# Redesigning a minibinder against a Rhizophagus myb-type protein

The starting design is a helical minibinder of 93 residues. It lays its first and third helices, with neighboring loops, against an HTH myb-type domain-containing protein from Rhizophagus.

Target sequence: MSKVTKEPLFTKEADKSIIDCMVNQGYETLYPNNHFAEIEKVIPEYKAKRIRQRWVDKLKPGLNRDRLSKEEKEFVVQWIKKNLGPNDEIKWKDLISDMEEEFHTLRPDNIPKNYWYTLQRKLLSKISHNEELTPLQILSLLSPNPQLTG

Starting design: SEDAELDDDDIDEMFELFNAIGDTEDPAERRRLIDKLMNLLDRMVRAAGGSELVIRAVFGLFEHQLEDLDGDSFDDLRRRYREFRAQVERRLQ

Computed backbone of the complex, before any changes:
Amino acid sequence: MSKVTKEPLFTKEADKSIIDCMVNQGYETLYPNNHFAEIEKVIPEYKAKRIRQRWVDKLKPGLNRDRLSKEEKEFVVQWIKKNLGPNDEIKWKDLISDMEEEFHTLRPDNIPKNYWYTLQRKLLSKISHNEELTPLQILSLLSPNPQLTG
Amino acid sequence: SEDAELDDDDIDEMFELFNAIGDTEDPAERRRLIDKLMNLLDRMVRAAGGSELVIRAVFGLFEHQLEDLDGDSFDDLRRRYREFRAQVERRLQ
Repeated sequence: MSKVTKEPLFTKEADKSIIDCMVNQGYETLYPNNHFAEIEKVIPEYKAKRIRQRWVDKLKPGLNRDRLSKEEKEFVVQWIKKNLGPNDEIKWKDLISDMEEEFHTLRPDNIPKNYWYTLQRKLLSKISHNEELTPLQILSLLSPNPQLTG
Repeated sequence: SEDAELDDDDIDEMFELFNAIGDTEDPAERRRLIDKLMNLLDRMVRAAGGSELVIRAVFGLFEHQLEDLDGDSFDDLRRRYREFRAQVERRLQ
């Protein structure tokens, strides 16, 4: 057996190493295109993709993991409505950046994504089909227009 | 039925419990949080009142969060969920 097939949980020590690299040593500036790969060299138990995900969802300074406010929820829906790409692509990083400008709060990537996924599941719980909804279908079903319901 | 809906407070609690489970390093506290999470799942399925559509939505939300948990420490949670889901699905027949 040449190596472990499952990756370990992040430890406090691994988290401290990631924070030290990104915050104290300035890896984002030193390695603008590959800083997570460079961090993998420091903590080789973890793949760069996992390190990146840990950083953006938990470790990045100033992250707000509280529930989305009503205003933030409305912003997410309206933003997607205005900025949906021609392939129904949602550019989550751009949404997060615009939310930071609007609300002065830095959100983890997964918070608005989870909210959007919740909206899809709530809509599917009310209609009789099992197929995933496209972003356009979700937006159409979220319309407050009474004529669509009756 | 029309009254069988996903409660936003329940959904938020589910996400918060998953975050807390992923954050804790204490095995006893993690076990306590997992028990709370499974109790919440059971409550949400019971609140669905036999609606297959609402139950499938609850499972979808739970599985979405479960995919983000990594490592052997969560194998017991995965097993408990699979058993619970199988039990519920048999009742829907």

Helix 1 and the loop before it offer acidic side chains to a basic surface. The binder's Glu5 pairs with target Lys126, Asp8 with target Lys122, and Asp23 with target Lys58 and Arg65, while its Asp9, Asp12 and Glu16 surround target Arg67. From helix 3, Leu61 rests against target Tyr117, Thr118 and Arg121. All structures and binding effects described here are computed predictions, and none has been measured. Mutations are always in the binder, and the best design at each stage is called the working design.

## Asp12 to Asn, Ala57 to Lys, Gln65 to Glu

Asp12 forms a salt bridge with target Arg67, Ala57 lies against target Arg121, and Gln65 hydrogen-bonds to target Asn114. With all three mutated, predicted affinity decreases sharply. No reliable pose emerges, so the cause is uncertain, but removing a charge partner and placing lysine beside an arginine could both hurt.

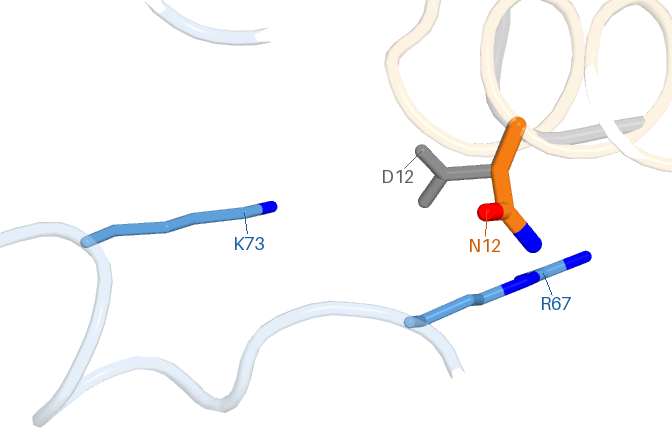
Asp12 to Asn is overlaid on the earlier pose near target Arg67 and Lys73, with the old side chain gray, the new one orange and target residues blue. Here and below, any dashes link polar atoms that lie close in one sampled model; only those that persist from model to model count as bonds in the text.

## Glu25 to Gln, Leu53 to Asn

Glu25, in a loop, touches target Lys12, and Leu53, in helix 3, touches target Ser125. The variant comes out about level in the prediction and is not kept. Gln25 adds a hydrogen bond to target Asp15, and Asn53 bonds to target Ser128 and the Ser125 backbone. These bonds may only repay the cost of displacing water.

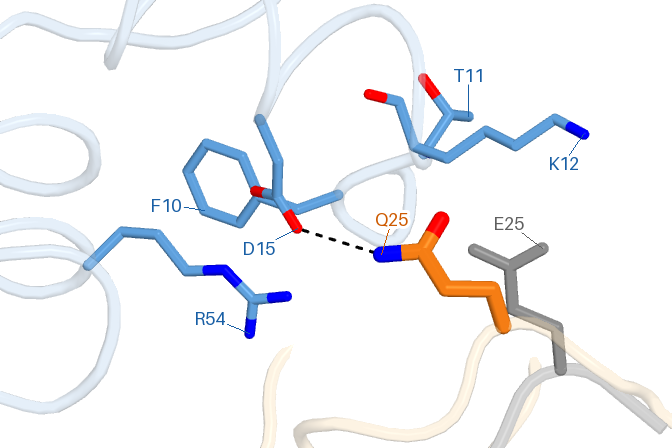
Glu25 to Gln is shown beside target Thr11, Lys12 and Asp15.

## Gly60 to Pro, Asp70 to Asn

Gly60 in helix 3 grazes target Tyr117 and Arg121, while the loop residue Asp70 pairs with target Arg50. This variant outperforms the start in silico and becomes the working design.

Pro60 rests on target Arg121, and Asn70 gives up the salt bridge. The binder's Arg56 now lies against target Leu124 and Ser125 and bonds to the Leu124 backbone, although the binder's Leu6 and Leu53 loosen and its His64 loses a hydrogen bond. Proline often strains a helix, but here it may seat helix 3 more favorably; neither mutation is tested alone.

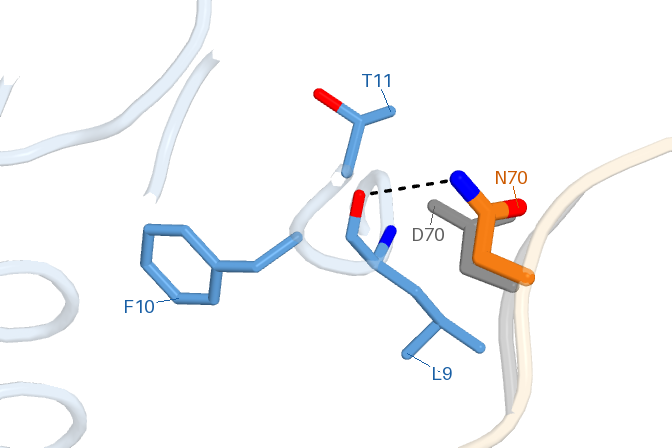
Asp70 to Asn appears near target Leu9, Phe10 and Thr11, with the old binder overlaid on the new pose.

## Pro60 to Ile, His64 to Asn, Asp68 to Asn

Along helix 3, Pro60 contacts target Arg121, His64 contacts target Tyr117, and Asp68 has no lasting partner. The variant is far less likely to bind, by the model, and cannot be placed with confidence. Losing the packing of the proline and histidine rings is one possible cause.

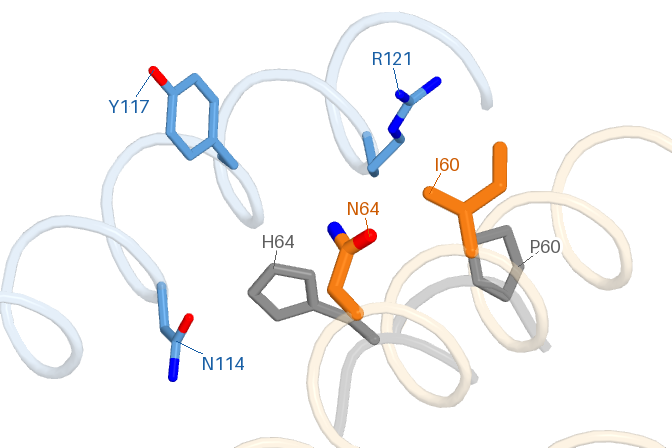
Pro60 to Ile and His64 to Asn are shown with target Asn114, Tyr117 and Arg121.

## Phe15 to Met, Glu16 to Tyr

In helix 1, Phe15 leans on target Asn114 and Glu16 pairs with target Arg67. Predicted affinity decreases. Both replacements touch the same partners, but Arg67 loses its salt bridges to binder positions 9 and 16 while gaining one to the binder's Glu13. Poorer charge pairing is a plausible reason, though losing the phenylalanine ring may also matter.

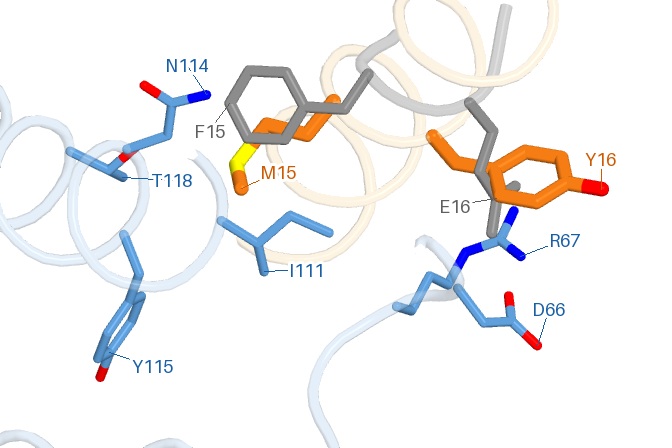
Phe15 to Met and Glu16 to Tyr are drawn near target Arg67 and Asn114.

## Glu5 to Arg, Asn70 to Thr

Glu5 pairs with target Lys126, and Asn70 only brushes target Leu9. The variant is essentially unchanged by the score and is set aside. Arg5 has no lasting contact and Thr70 stays marginal, while the binder's Leu6 returns to target Lys122. The salt bridge at position 5 seems dispensable, as is common near a flexible chain end.

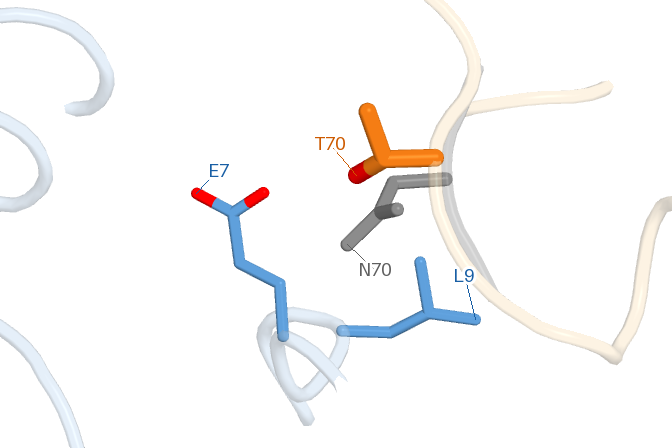
Asn70 to Thr appears in an overlay near target Glu7 and Leu9.

## Ala57 to Asp, Glu67 to Gln

Ala57 sits against target Arg121, whereas Glu67, further along helix 3, has no stable contact. The variant comes out far behind in the prediction. Asp57 bonds to target Ser125 instead of pairing with the arginine, and the binder's Arg56 lets go of target Leu124. A carboxylate probably fits poorly where the methyl group sat, despite the basic surroundings.

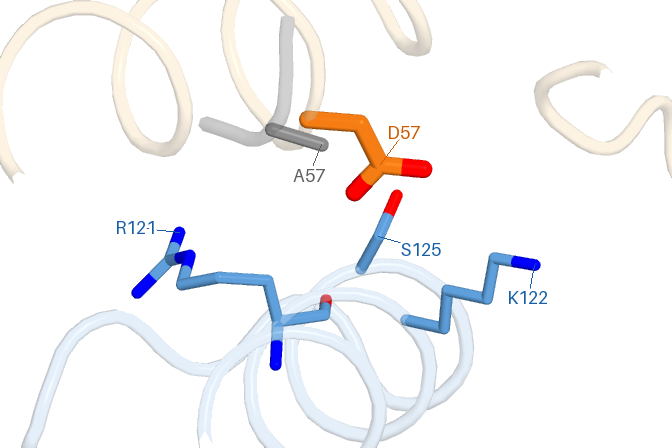
Ala57 to Asp is shown with target Arg121, Lys122 and Ser125.

## Glu67 to Asp, Asp68 to Leu, Asn70 to Val

Neither Glu67 nor Asp68 holds the target steadily, and Asn70 skims target Leu9. This variant underperforms in silico. The new side chains engage no more than the old ones, so their contacts do not explain the decline.

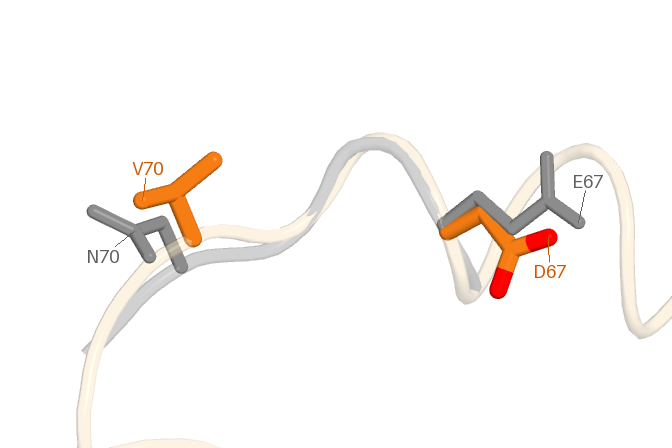
Asn70 to Val and Glu67 to Asp appear in an overlay, with no target residue close enough to draw.

## Glu5 to Gln, Ala57 to Glu

The original residues meet target Lys126 and Arg121, respectively. Predicted affinity decreases steeply. Gln5 loses the salt bridge, while Glu57 spreads across target Arg121, Lys122 and Ser125, and the binder's Arg56 stops packing against target Leu124. Since an earlier variant tolerates losing that salt bridge, crowding at position 57 is the likelier cause.

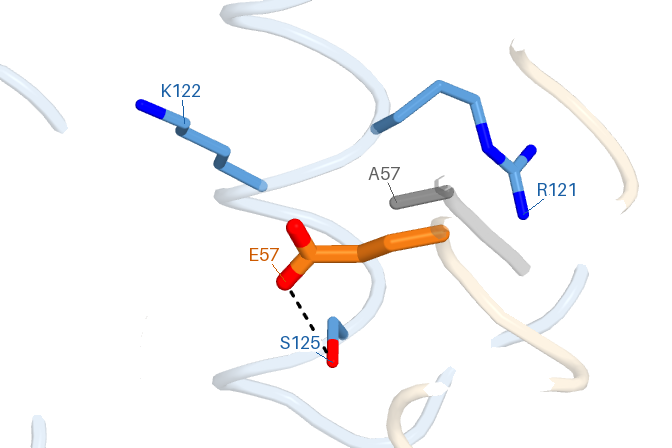
Ala57 to Glu is drawn among target Arg121, Lys122 and Ser125.

## His64 to Tyr, Gln65 to Gly

His64 rests on target Tyr117, and Gln65 bonds to target Asn114. By the model, the variant is about as likely to bind, and the working design stands. Tyr64 covers both target residues while Gly65 loses contact, so the larger ring may compensate for the missing hydrogen bond.

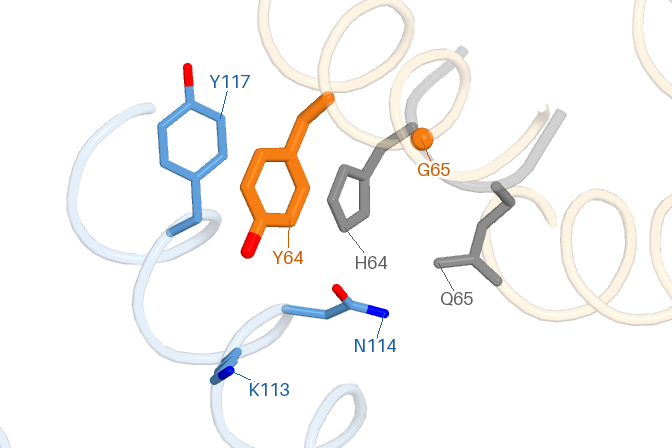
His64 to Tyr and Gln65 to Gly are shown with target Lys113, Asn114 and Tyr117.

## Leu53 to Tyr, Pro60 to Leu

Leu53 lightly touches target Ser125, and Pro60 lies on target Arg121. The variant is inferior by the score. Tyr53 reaches target Ser128, His129 and Asn130, and Leu60 keeps the arginine contact, but the binder's Arg56 loses its hydrogen bonds to target Arg121 and Leu124. That loss appears to outweigh the added packing.

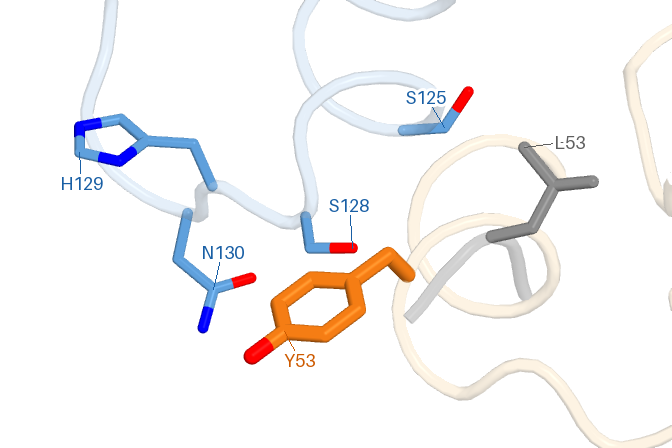
Leu53 to Tyr appears in an overlay with target Ser125, Ser128, His129 and Asn130.

## Glu5 to Tyr, Ala57 to Trp, Pro60 to Tyr

Glu5 pairs with target Lys126, while Ala57 and Pro60 both meet target Arg121. The variant underperforms by a wide margin in silico. It has no dependable pose, possibly because two large rings cannot fit around that arginine.

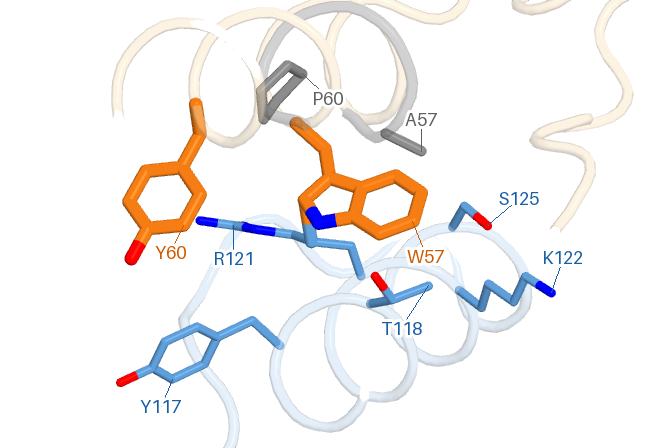
Ala57 to Trp and Pro60 to Tyr are drawn near target Tyr117, Arg121 and Ser125.

## Glu25 to Gln, Ser73 to Gly

Both positions lie in loops: Glu25 touches target Lys12, and Ser73 has no regular partner. Predicted affinity increases, and both mutations join the working design.

Gln25 hydrogen-bonds to target Asp15 and the backbone of target Phe10 and Thr11. Gly73 only grazes target Leu9, but the binder's backbone gains bonds from Gly22, Asn70 and Asp72 to target Arg54, Arg50 and Glu7, respectively. Removing a negative charge near Asp15 may help, and glycine may let its loop settle closer. Gln25 also occurs in an earlier neutral variant, so it cannot be given sole credit.

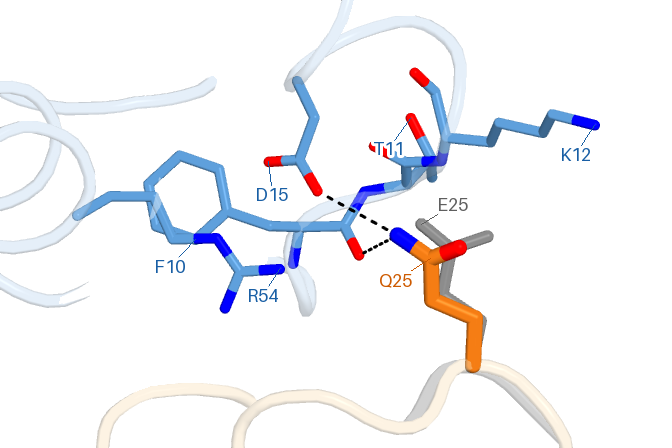
Glu25 to Gln appears in an overlay with target Phe10, Thr11, Lys12 and Asp15.

## Leu53 to Asn, Val54 to Leu

Leu53 brushes target Ser125, and its neighbor Val54 makes no lasting contact. The pair comes out behind in the prediction. Asn53 again bonds to target Ser125 and Ser128, and Leu54 scarcely reaches the target. The binder's Arg56 loses its bonds to target Arg121 and Leu124, which may be the greater cost.

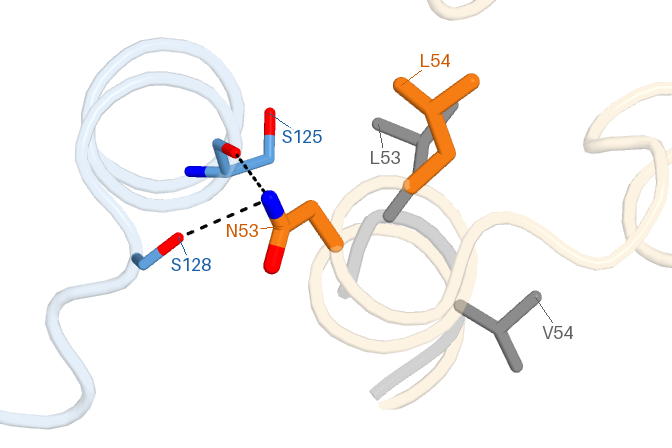
Leu53 to Asn and Val54 to Leu are shown beside target Ser125 and Ser128.

## Asp12 to Glu, Gln25 to Trp, Arg80 to Met

Asp12 lies against target Arg67, Gln25 bonds to target Phe10, Thr11 and Asp15, and Arg80 in helix 4 has no stable target contact. The variant is superior by the score and becomes the working design.

Trp25 gives up the backbone bonds but lies across target Thr11, Lys12 and Asp15, still hydrogen-bonding to the aspartate. Glu12 keeps the arginine contact, and Met80 remains unengaged. The indole, which combines a broad face with a hydrogen-bond donor, is a plausible source of the gain, although the three mutations are not separated.

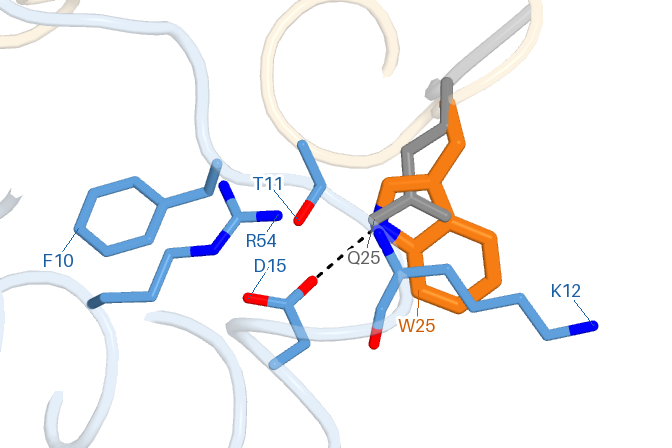
Gln25 to Trp is drawn with target Thr11, Lys12 and Asp15.

## Leu6 to Met, Asp68 to Gln

Leu6 skims target Lys122, and the backbone of Asp68 now bonds to target Gln53. Predicted affinity holds roughly steady, and the variant is not adopted. Met6 stays peripheral, while Gln68 trades the bond for glancing contact with target Asn110 and Asn114, suggesting some tolerance at these positions.

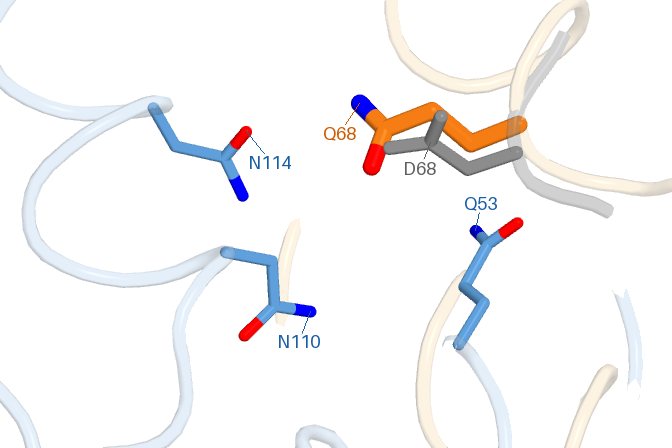
Asp68 to Gln is shown near target Gln53, Asn110 and Asn114.

## Phe18 to Trp, Leu53 to His, Gly71 to Arg

Phe18 in helix 1 has no regular target partner, Leu53 grazes target Ser125, and the loop residue Gly71 lightly meets target Glu7, Pro8, Leu9 and Arg50. The model finds this variant less likely to bind. His53 settles on target Ser125, while Trp18 and Arg71 add little contact. The binder's Arg56 loses that serine and its bonds to target Arg121 and Leu124, so the histidine may be displacing it.

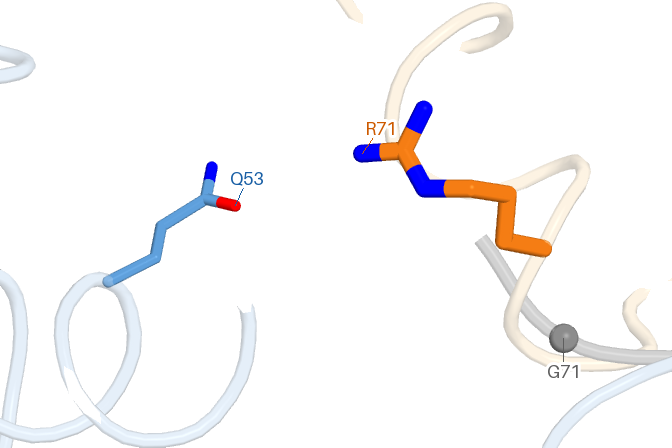
Gly71 to Arg appears in an overlay near target Gln53.

## The final design and what the target favors

The best design overall carries Asp12 to Glu, Glu25 to Trp, Gly60 to Pro, Asp70 to Asn, Ser73 to Gly and Arg80 to Met. It comes out far ahead of the start in the prediction, with a confidently modelled interface.

Final design: SEDAELDDDDIEEMFELFNAIGDTWDPAERRRLIDKLMNLLDRMVRAAGGSELVIRAVFPLFEHQLEDLNGDGFDDLRRMYREFRAQVERRLQ

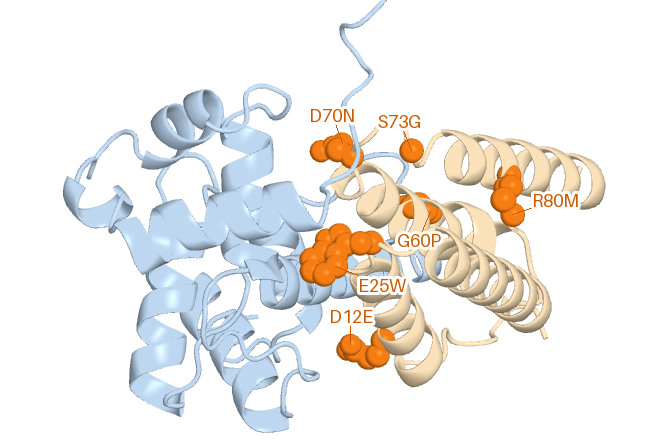
The final complex shows the target in pale blue and the binder in pale orange, with side chains that differ from the start as orange spheres.

The predictions favor an acidic helix 1, with binder positions 8, 9, 12, 16 and 23 facing target Lys122, Arg67, Lys58 and Arg65, supported by packing from the binder's Ile11 and Phe15. On helix 3 they favor compact Ala57 and Pro60 with hydrophobic Leu61 around target Arg121, a ring at position 64 against target Tyr117, and an Arg56 free to reach target Leu124. In the loops, the preferred designs have an uncharged hydrogen-bond donor at position 25, tryptophan in the best case, and Asn70 and Gly73 in a stretch that bonds through its backbone.

The predictions disfavor charged or bulky residues at position 57, since every variant carrying one falls far behind. Variants that replace Pro60, remove the charge of Glu16 or loosen Arg56 also lose ground, though always with more than one mutation present. Extra contacts at position 53 bring no predicted gain in any variant tried, and appear to be a poor trade for the hold of Arg56.